# Reshaping a nanobody against a four-helix bundle

Let us begin with a tryptophan, the largest of side chains, which sat in a loop between the helices of our target, a ClbS/DfsB family four-helix bundle protein from Mycoplasmatota. Every structure and binding effect described here was computed, not measured.

The target sequence: MEKPTTKQALLVLSQQGFDEFMTLIDGLTAKERVREWKTQERDKNIRDVIYHLHAWHELMLIWLSILLEGGKPALPKDGYTWDDLDELNHEFWLEAQKHPFMDALELFEKSYDICKKEVEKLSEEQIFTPFFKTMNHPIIGLLDGCMADHYLWAIAHIKSHLL

The starting nanobody: QVQLQESGGGLVQTGGSLRLSCKASGRTSSIYGMAWSRQAPGKQREFVASIIAANDATYYSGSVKGRFTVSRDNAKETVYLQMNDLKPEDSAVYYCAAFVPVSRGDTWLLPDYWGRGTQVTVSS

The predicted pose of the binder on its target:
Amino acid sequence: MEKPTTKQALLVLSQQGFDEFMTLIDGLTAKERVREWKTQERDKNIRDVIYHLHAWHELMLIWLSILLEGGKPALPKDGYTWDDLDELNHEFWLEAQKHPFMDALELFEKSYDICKKEVEKLSEEQIFTPFFKTMNHPIIGLLDGCMADHYLWAIAHIKSHLL
Amino acid sequence: QVQLQESGGGLVQTGGSLRLSCKASGRTSSIYGMAWSRQAPGKQREFVASIIAANDATYYSGSVKGRFTVSRDNAKETVYLQMNDLKPEDSAVYYCAAFVPVSRGDTWLLPDYWGRGTQVTVSS
Repeated sequence: MEKPTTKQALLVLSQQGFDEFMTLIDGLTAKERVREWKTQERDKNIRDVIYHLHAWHELMLIWLSILLEGGKPALPKDGYTWDDLDELNHEFWLEAQKHPFMDALELFEKSYDICKKEVEKLSEEQIFTPFFKTMNHPIIGLLDGCMADHYLWAIAHIKSHLL
Repeated sequence: QVQLQESGGGLVQTGGSLRLSCKASGRTSSIYGMAWSRQAPGKQREFVASIIAANDATYYSGSVKGRFTVSRDNAKETVYLQMNDLKPEDSAVYYCAAFVPVSRGDTWLLPDYWGRGTQVTVSS
């Protein structure tokens, strides 16, 4: 996957990934939308994947809110380190079980719109340098990891189960 | 994994110049960008300069802009910091960092790779 090197590239790649994902989802029958996958993996259906994407949008928004107020966000989340990703993703999976497919989809669409608007407000310097003094690195990886790159994973993940 | 090795530090007089080097080895094709930071005794580490691997776009802190230049030799996987018009307040340990976004497929990791640092001392 091409890595974005400008704010415009980040926004374009994110929109392309989101549109491709939504095209995939919109092309599904009602039966396909709710079908349980036979797998040993975490995600058992399409709703699980949709909610996973939404949950990471919500984390990104929390990080940005804290950073813009001059704080230091707990990365990836309070109580978790990057070594705890399977556990954190399992927590998101448990939360996903509370949401029917259409509710998860609405949450995802709304959080995407908010994430897009928040990225549009950031400057090139804020994205591509260690601008935020409480961070040791630029935030581009956090943004792309929750958006453009994540949608491509989700598309491939769902497609591997549609047959 | 990425390993970073800084070199080029030393003692220099006020107004002088030094050139720092940072060589990256390992899985360097995944490096998104590289940066220089510095830490003086009793102070927090601060950003100095950075360069984006894909297009060599550069960014500088206000305190060094116009005096320092960051550049990259893609063929040798080396980033340079040319430091001109050095001042005593530029004295610090200079660290090189690499930013490597790592995908697990379902989640992104953002490990920081840091060198061991190289000392720059600017005398009056």

Numbering ran sequentially along each chain, without an antibody scheme. Each candidate was made from the baseline, the best design up to that point.

## Phe99Met

When introduced into the binder's CDR3, Phe99Met impaired predicted binding. Neither the start nor this candidate could be placed reliably on the target, so contacts offered no explanation. Phenylalanine stayed.

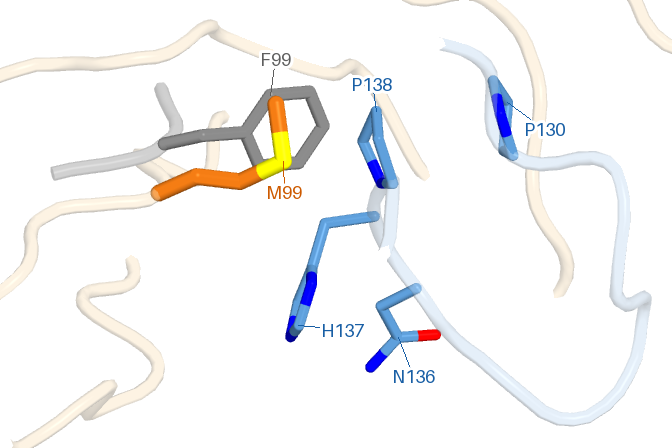
Phe99Met, with the old side chain gray, the new one orange, and target Pro130, Asn136, His137 and Pro138 blue. Only one of the repeated predictions is pictured each time, with dashes for its possible hydrogen bonds; a bond that most other predictions lack is treated as absent in the text.

## Ile52Leu

The Ile52Leu candidate was predicted to outperform the start, and became the baseline. Where the pose had been uncertain, this CDR2 residue now grazed target Phe128. So light a touch explained little, though leucine's different branching may have fitted better.

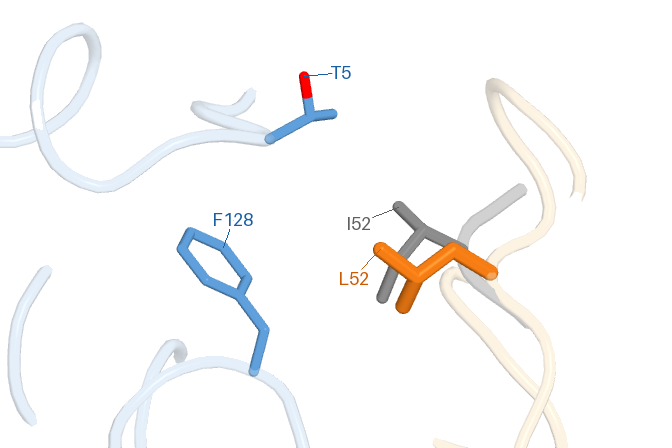
Ile52Leu, with target Thr5 and Phe128.

## Gly105Gln

Gly105Gln, in CDR3, appeared highly detrimental to modelled binding. Glycine had just brushed target Trp153, and with glutamine the binder had no dependable placement. Perhaps there was little room for a side chain.

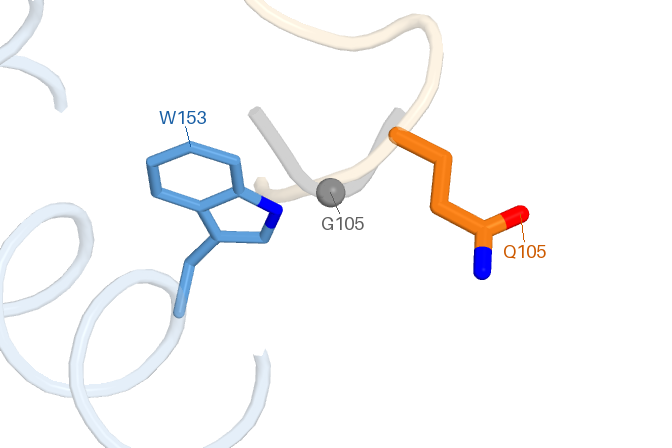
Gly105Gln, with target Trp153.

## Trp108Lys

Trp108Lys gave a worse predicted binder. The CDR3 tryptophan had rested against target Gly145 and Asp149, hydrogen-bonding to the latter. We might expect lysine to suit an aspartate, yet the pose became uncertain, suggesting that the broad ring mattered.

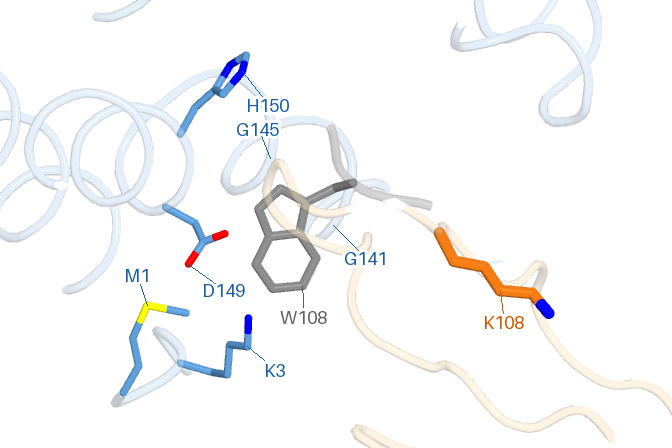
Trp108Lys laid onto the earlier pose, with target residues including Gly145 and Asp149.

## Gly105Met

Introducing Gly105Met severely impaired predicted binding. Glycine's faint contact with target Trp153 again gave way to an unresolved pose. Polar and greasy replacements had both failed, which pointed to tight space or a backbone shape that favored glycine.

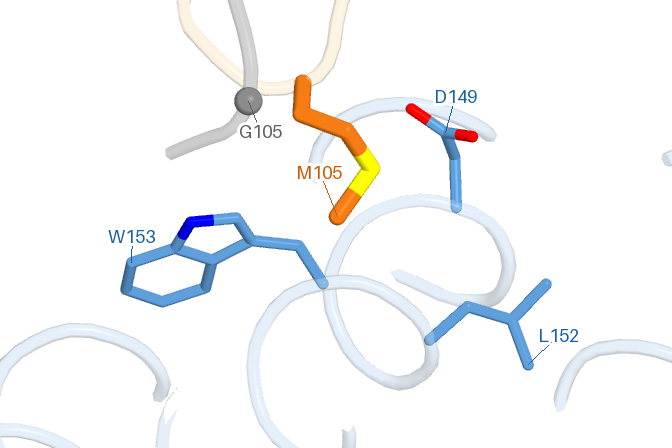
Gly105Met, with target Asp149, Leu152 and Trp153.

## Arg104Phe

The Arg104Phe candidate performed worse than the baseline in the predictions. This CDR3 arginine had leaned on target Leu85 and formed a salt bridge with target Asp86. Phenylalanine left no convincing pose, possibly because this baseline relied on the charge pair or could not accommodate the ring.

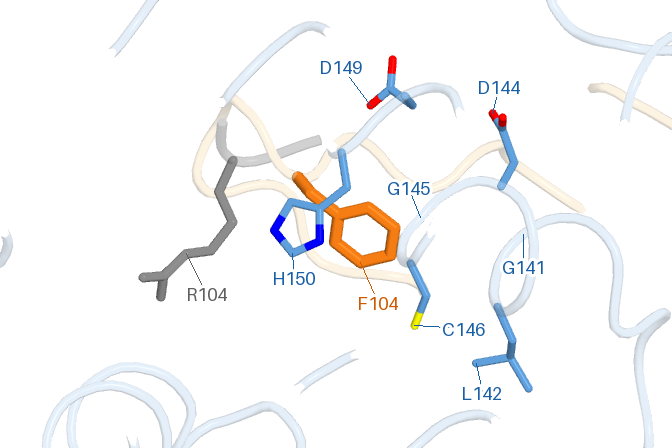
Arg104Phe laid onto the earlier pose, with target residues including Leu142, Asp144 and Asp149.

## Ser103Gln

Ser103Gln appeared detrimental to computed binding. Serine, in CDR3, had only skimmed target Asp149, and the longer glutamine left the binder's placement in doubt. That slight contact did not explain the loss.

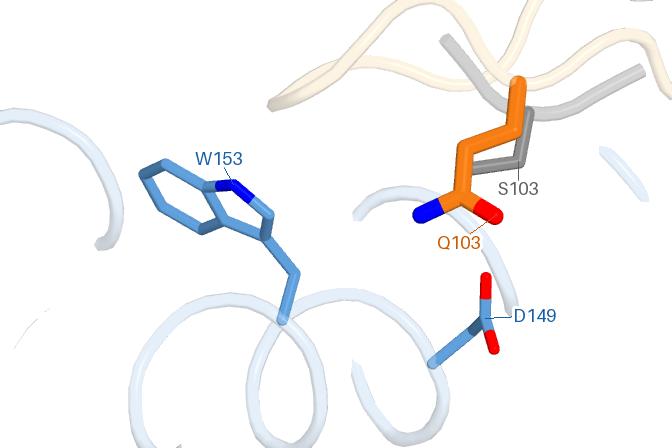
Ser103Gln, with target Asp149 and Trp153.

## Ala54Lys

Ala54Lys made a far worse predicted binder. The CDR2 alanine had lightly touched target Thr5, whereas lysine yielded no trustworthy pose. A long, charged side chain may have been hard to fit there. The baseline still carried Ile52Leu alone.

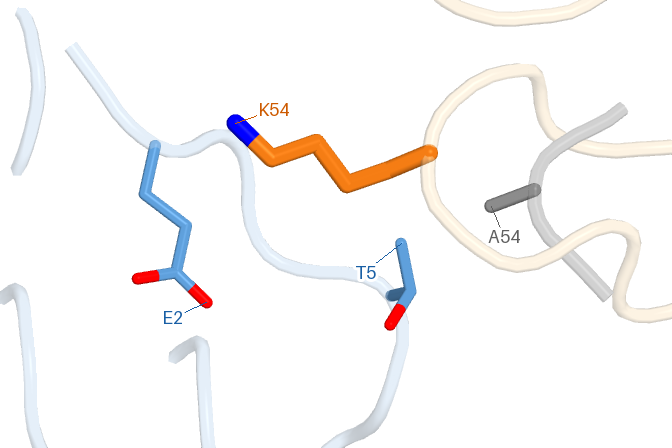
Ala54Lys, with target Glu2 and Thr5.

## Asp106Pro

Placed in CDR3, Asp106Pro greatly improved predicted binding and joined the baseline. Aspartate had looked well connected, with a salt bridge to target Arg42, backbone hydrogen bonds to target His52 and His150, a hydrogen bond to target Asn89 and packing against target Trp153. Proline instead nestled against target Trp56 and His150.

Notice how far the effects spread. Binder Tyr59 gained packing with target Glu124, and binder Pro101 with target Lys3. Binder Arg104 left target Leu85 and Asp86 for the loop tryptophan, Trp82, while binder Tyr32 lost target Phe128. Proline restricts the backbone, so it may have held CDR3 in a shape that seated the whole binder better.

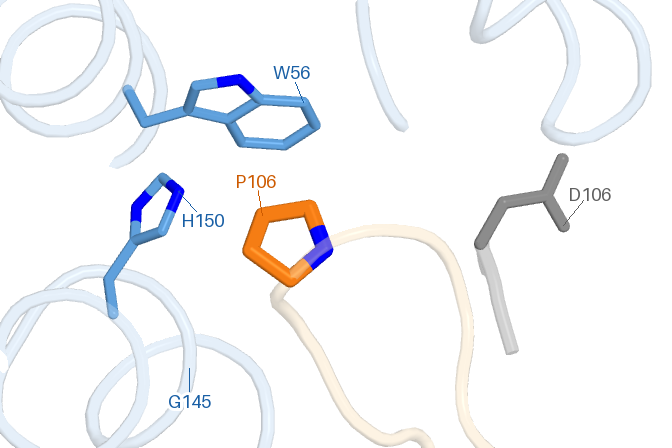
Asp106Pro, with the old binder laid onto the new pose beside target Trp56, Gly145 and His150.

## Tyr32Asn

The Tyr32Asn candidate was predicted to fall far below the new baseline. In CDR1, tyrosine had lain against target Lys3, Thr5 and Ile140 and hydrogen-bonded to the backbone of target Pro4. With asparagine no reliable pose emerged, probably because it lacked the ring's reach and surface.

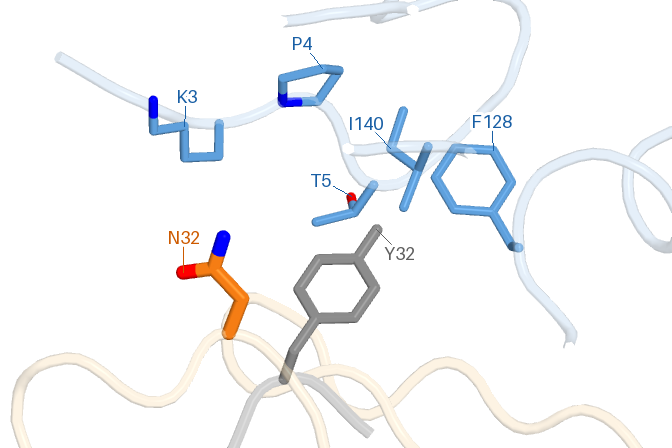
Tyr32Asn, with target Lys3, Pro4, Thr5, Phe128 and Ile140.

## Tyr59Val

Tyr59Val appeared strongly detrimental to modelled binding. This CDR2 tyrosine had hydrogen-bonded to target Glu124 and covered Glu124, Phe128 and Thr129. Valine kept only Thr129, and binder Thr107 lost target Leu142. A short side chain without a hydroxyl apparently could not span the patch.

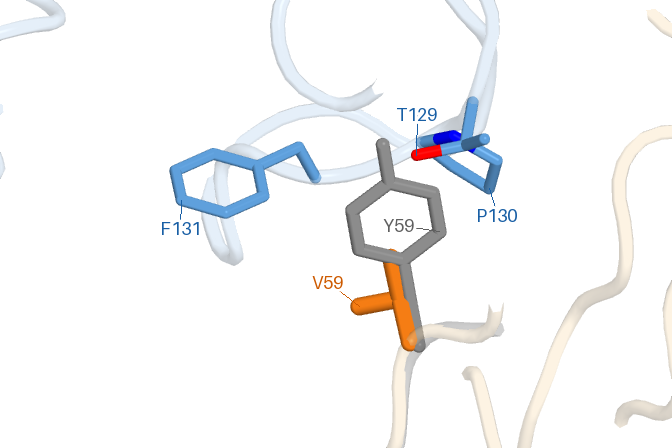
Tyr59Val, with the old binder laid onto the new pose beside target Thr129, Pro130 and Phe131.

## Leu52Asp

Leu52Asp produced a worse predicted binder. Leucine had by now settled against target Thr5 and Phe128. Aspartate kept Thr5 and added a hydrogen bond to it, but lost Phe128. Elsewhere, binder Leu109 gained target His137, binder Thr107 and Leu109 lost target Trp82, and binder Asp112 lost target Asn136. The new bond seemingly did not repay the missing hydrophobic packing.

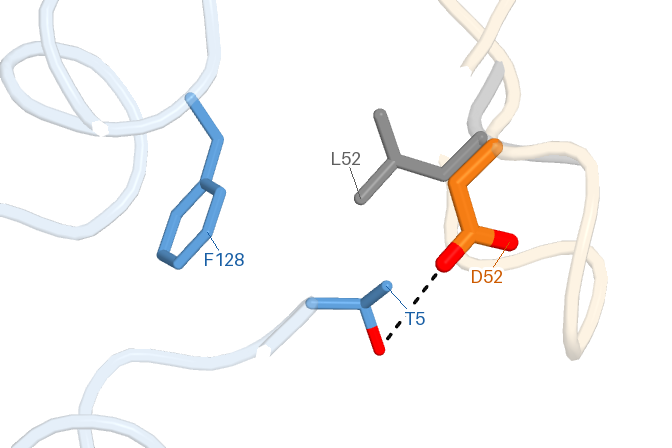
Leu52Asp, with target Thr5 and Phe128.

## Leu110Phe

When introduced into CDR3, Leu110Phe improved predicted binding, and it was carried forward. Phenylalanine retained leucine's contacts with target His137 and Pro138, reached target Ile140, and added a backbone hydrogen bond to His137. Binder Asp112 traded packing against target Asn136 for a hydrogen bond to His137, while binder Thr107 lost target Trp82. The larger, flat ring plausibly covered this surface more fully.

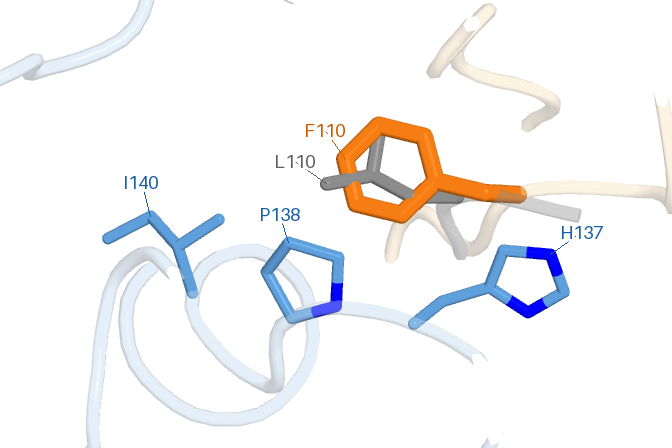
Leu110Phe, with target His137, Pro138 and Ile140.

## Arg104Ser

The Arg104Ser candidate was computed to perform on par with the baseline, and was not kept. Serine touched target Trp82 as arginine had, and binder Thr107 regained that tryptophan. With the earlier salt bridge already gone, the charge seemed dispensable.

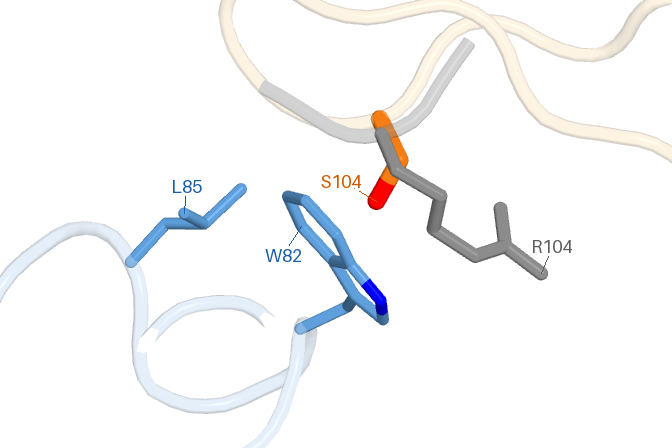
Arg104Ser, with target Trp82 and Leu85.

## Thr107Gln

Thr107Gln appeared inconsequential for predicted binding. The CDR3 threonine had contacted target Trp63 and Leu142. Glutamine instead met target Trp56, Trp82 and Gly145, hydrogen-bonding to that glycine's backbone. Meanwhile binder Pro106 lost target Trp56, and binder Leu109 lost target Leu142. Gains and losses may have cancelled, and threonine stayed.

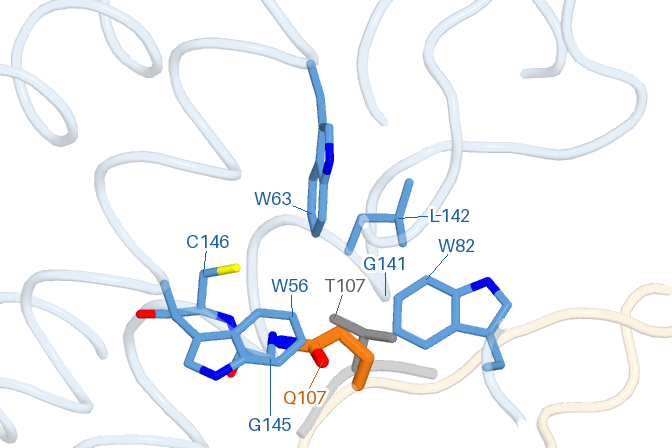
Thr107Gln, with target residues including Trp56, Trp63, Trp82, Leu142 and Gly145.

## Phe99Val

Phe99Val gave a much worse predicted binder. Phenylalanine had pressed against target Pro130 and Pro138, whereas valine made no lasting target contact. Binder Tyr59 also lost target Glu125. Aromatic faces pack well against proline rings, and valine was probably too short to substitute.

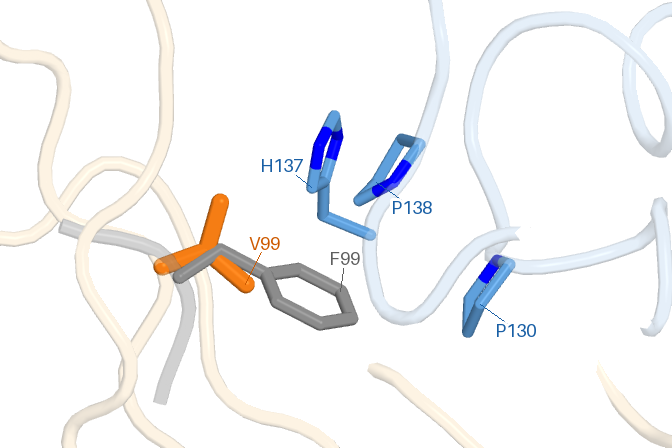
Phe99Val, with target Pro130, His137 and Pro138.

## Phe99Tyr

In this binder, Phe99Tyr had essentially no effect on predicted binding, so the baseline stood. Tyrosine held target Pro138 but not Pro130, and binder Tyr59 again lost target Glu125. Set beside valine and the earlier methionine, this suggested that an aromatic ring was what counted.

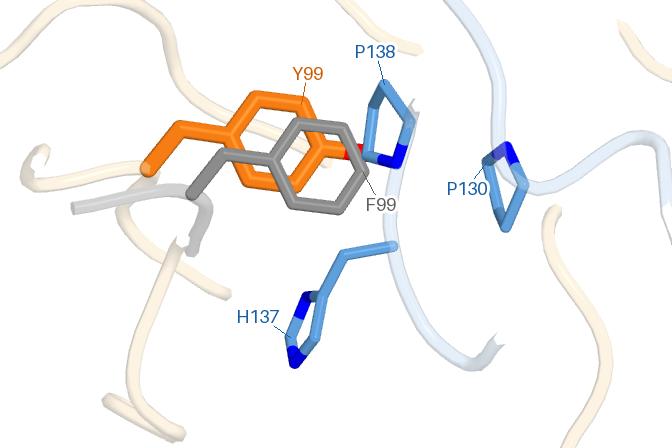
Phe99Tyr, with target Pro130, His137 and Pro138.

## Ile52Leu/Asp106Pro/Leu110Phe

The best design overall carried Ile52Leu/Asp106Pro/Leu110Phe. It was predicted to bind far better than the start, with a confidently modelled interface.

Its sequence: QVQLQESGGGLVQTGGSLRLSCKASGRTSSIYGMAWSRQAPGKQREFVASILAANDATYYSGSVKGRFTVSRDNAKETVYLQMNDLKPEDSAVYYCAAFVPVSRGPTWLFPDYWGRGTQVTVSS

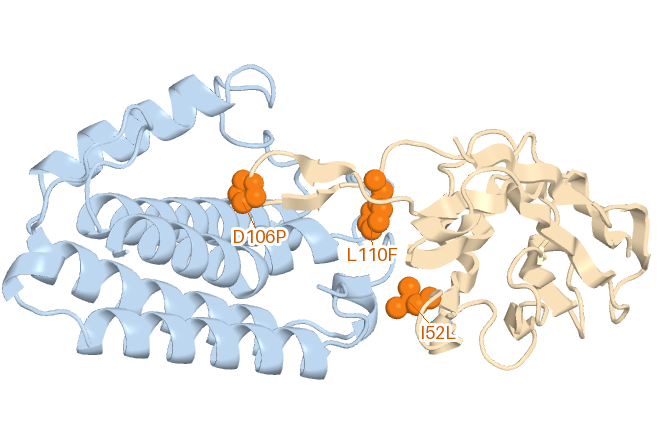
The final complex, with the target pale blue, the binder pale orange and the side chains that differ from the start as orange spheres.

So what did this target want? The predictions favored aromatic side chains across the binder's loops: Tyr32 against the target's N-terminal stretch, Tyr59 across target Glu124, Phe128 and Thr129, phenylalanine or tyrosine at 99 against target Pro138, and Phe110 beside target His137 and Ile140. Binder Trp108, tested only in an earlier pose, ended up against target Lys3, Ile140, Gly141 and Asp144.

They also favored leucine at binder position 52, next to target Phe128, and glycine followed by proline at 105 and 106, with the proline against target Trp56 and His150. In the final setting, binder position 104 tolerated serine and 107 tolerated glutamine.

They disfavored longer side chains at binder positions 54, 103 and 105, aspartate at 52 and, in the earlier pose, phenylalanine at 104. Above all, they favored keeping the rings: every non-aromatic replacement tried at 32, 59, 99 or 108 weakened predicted binding.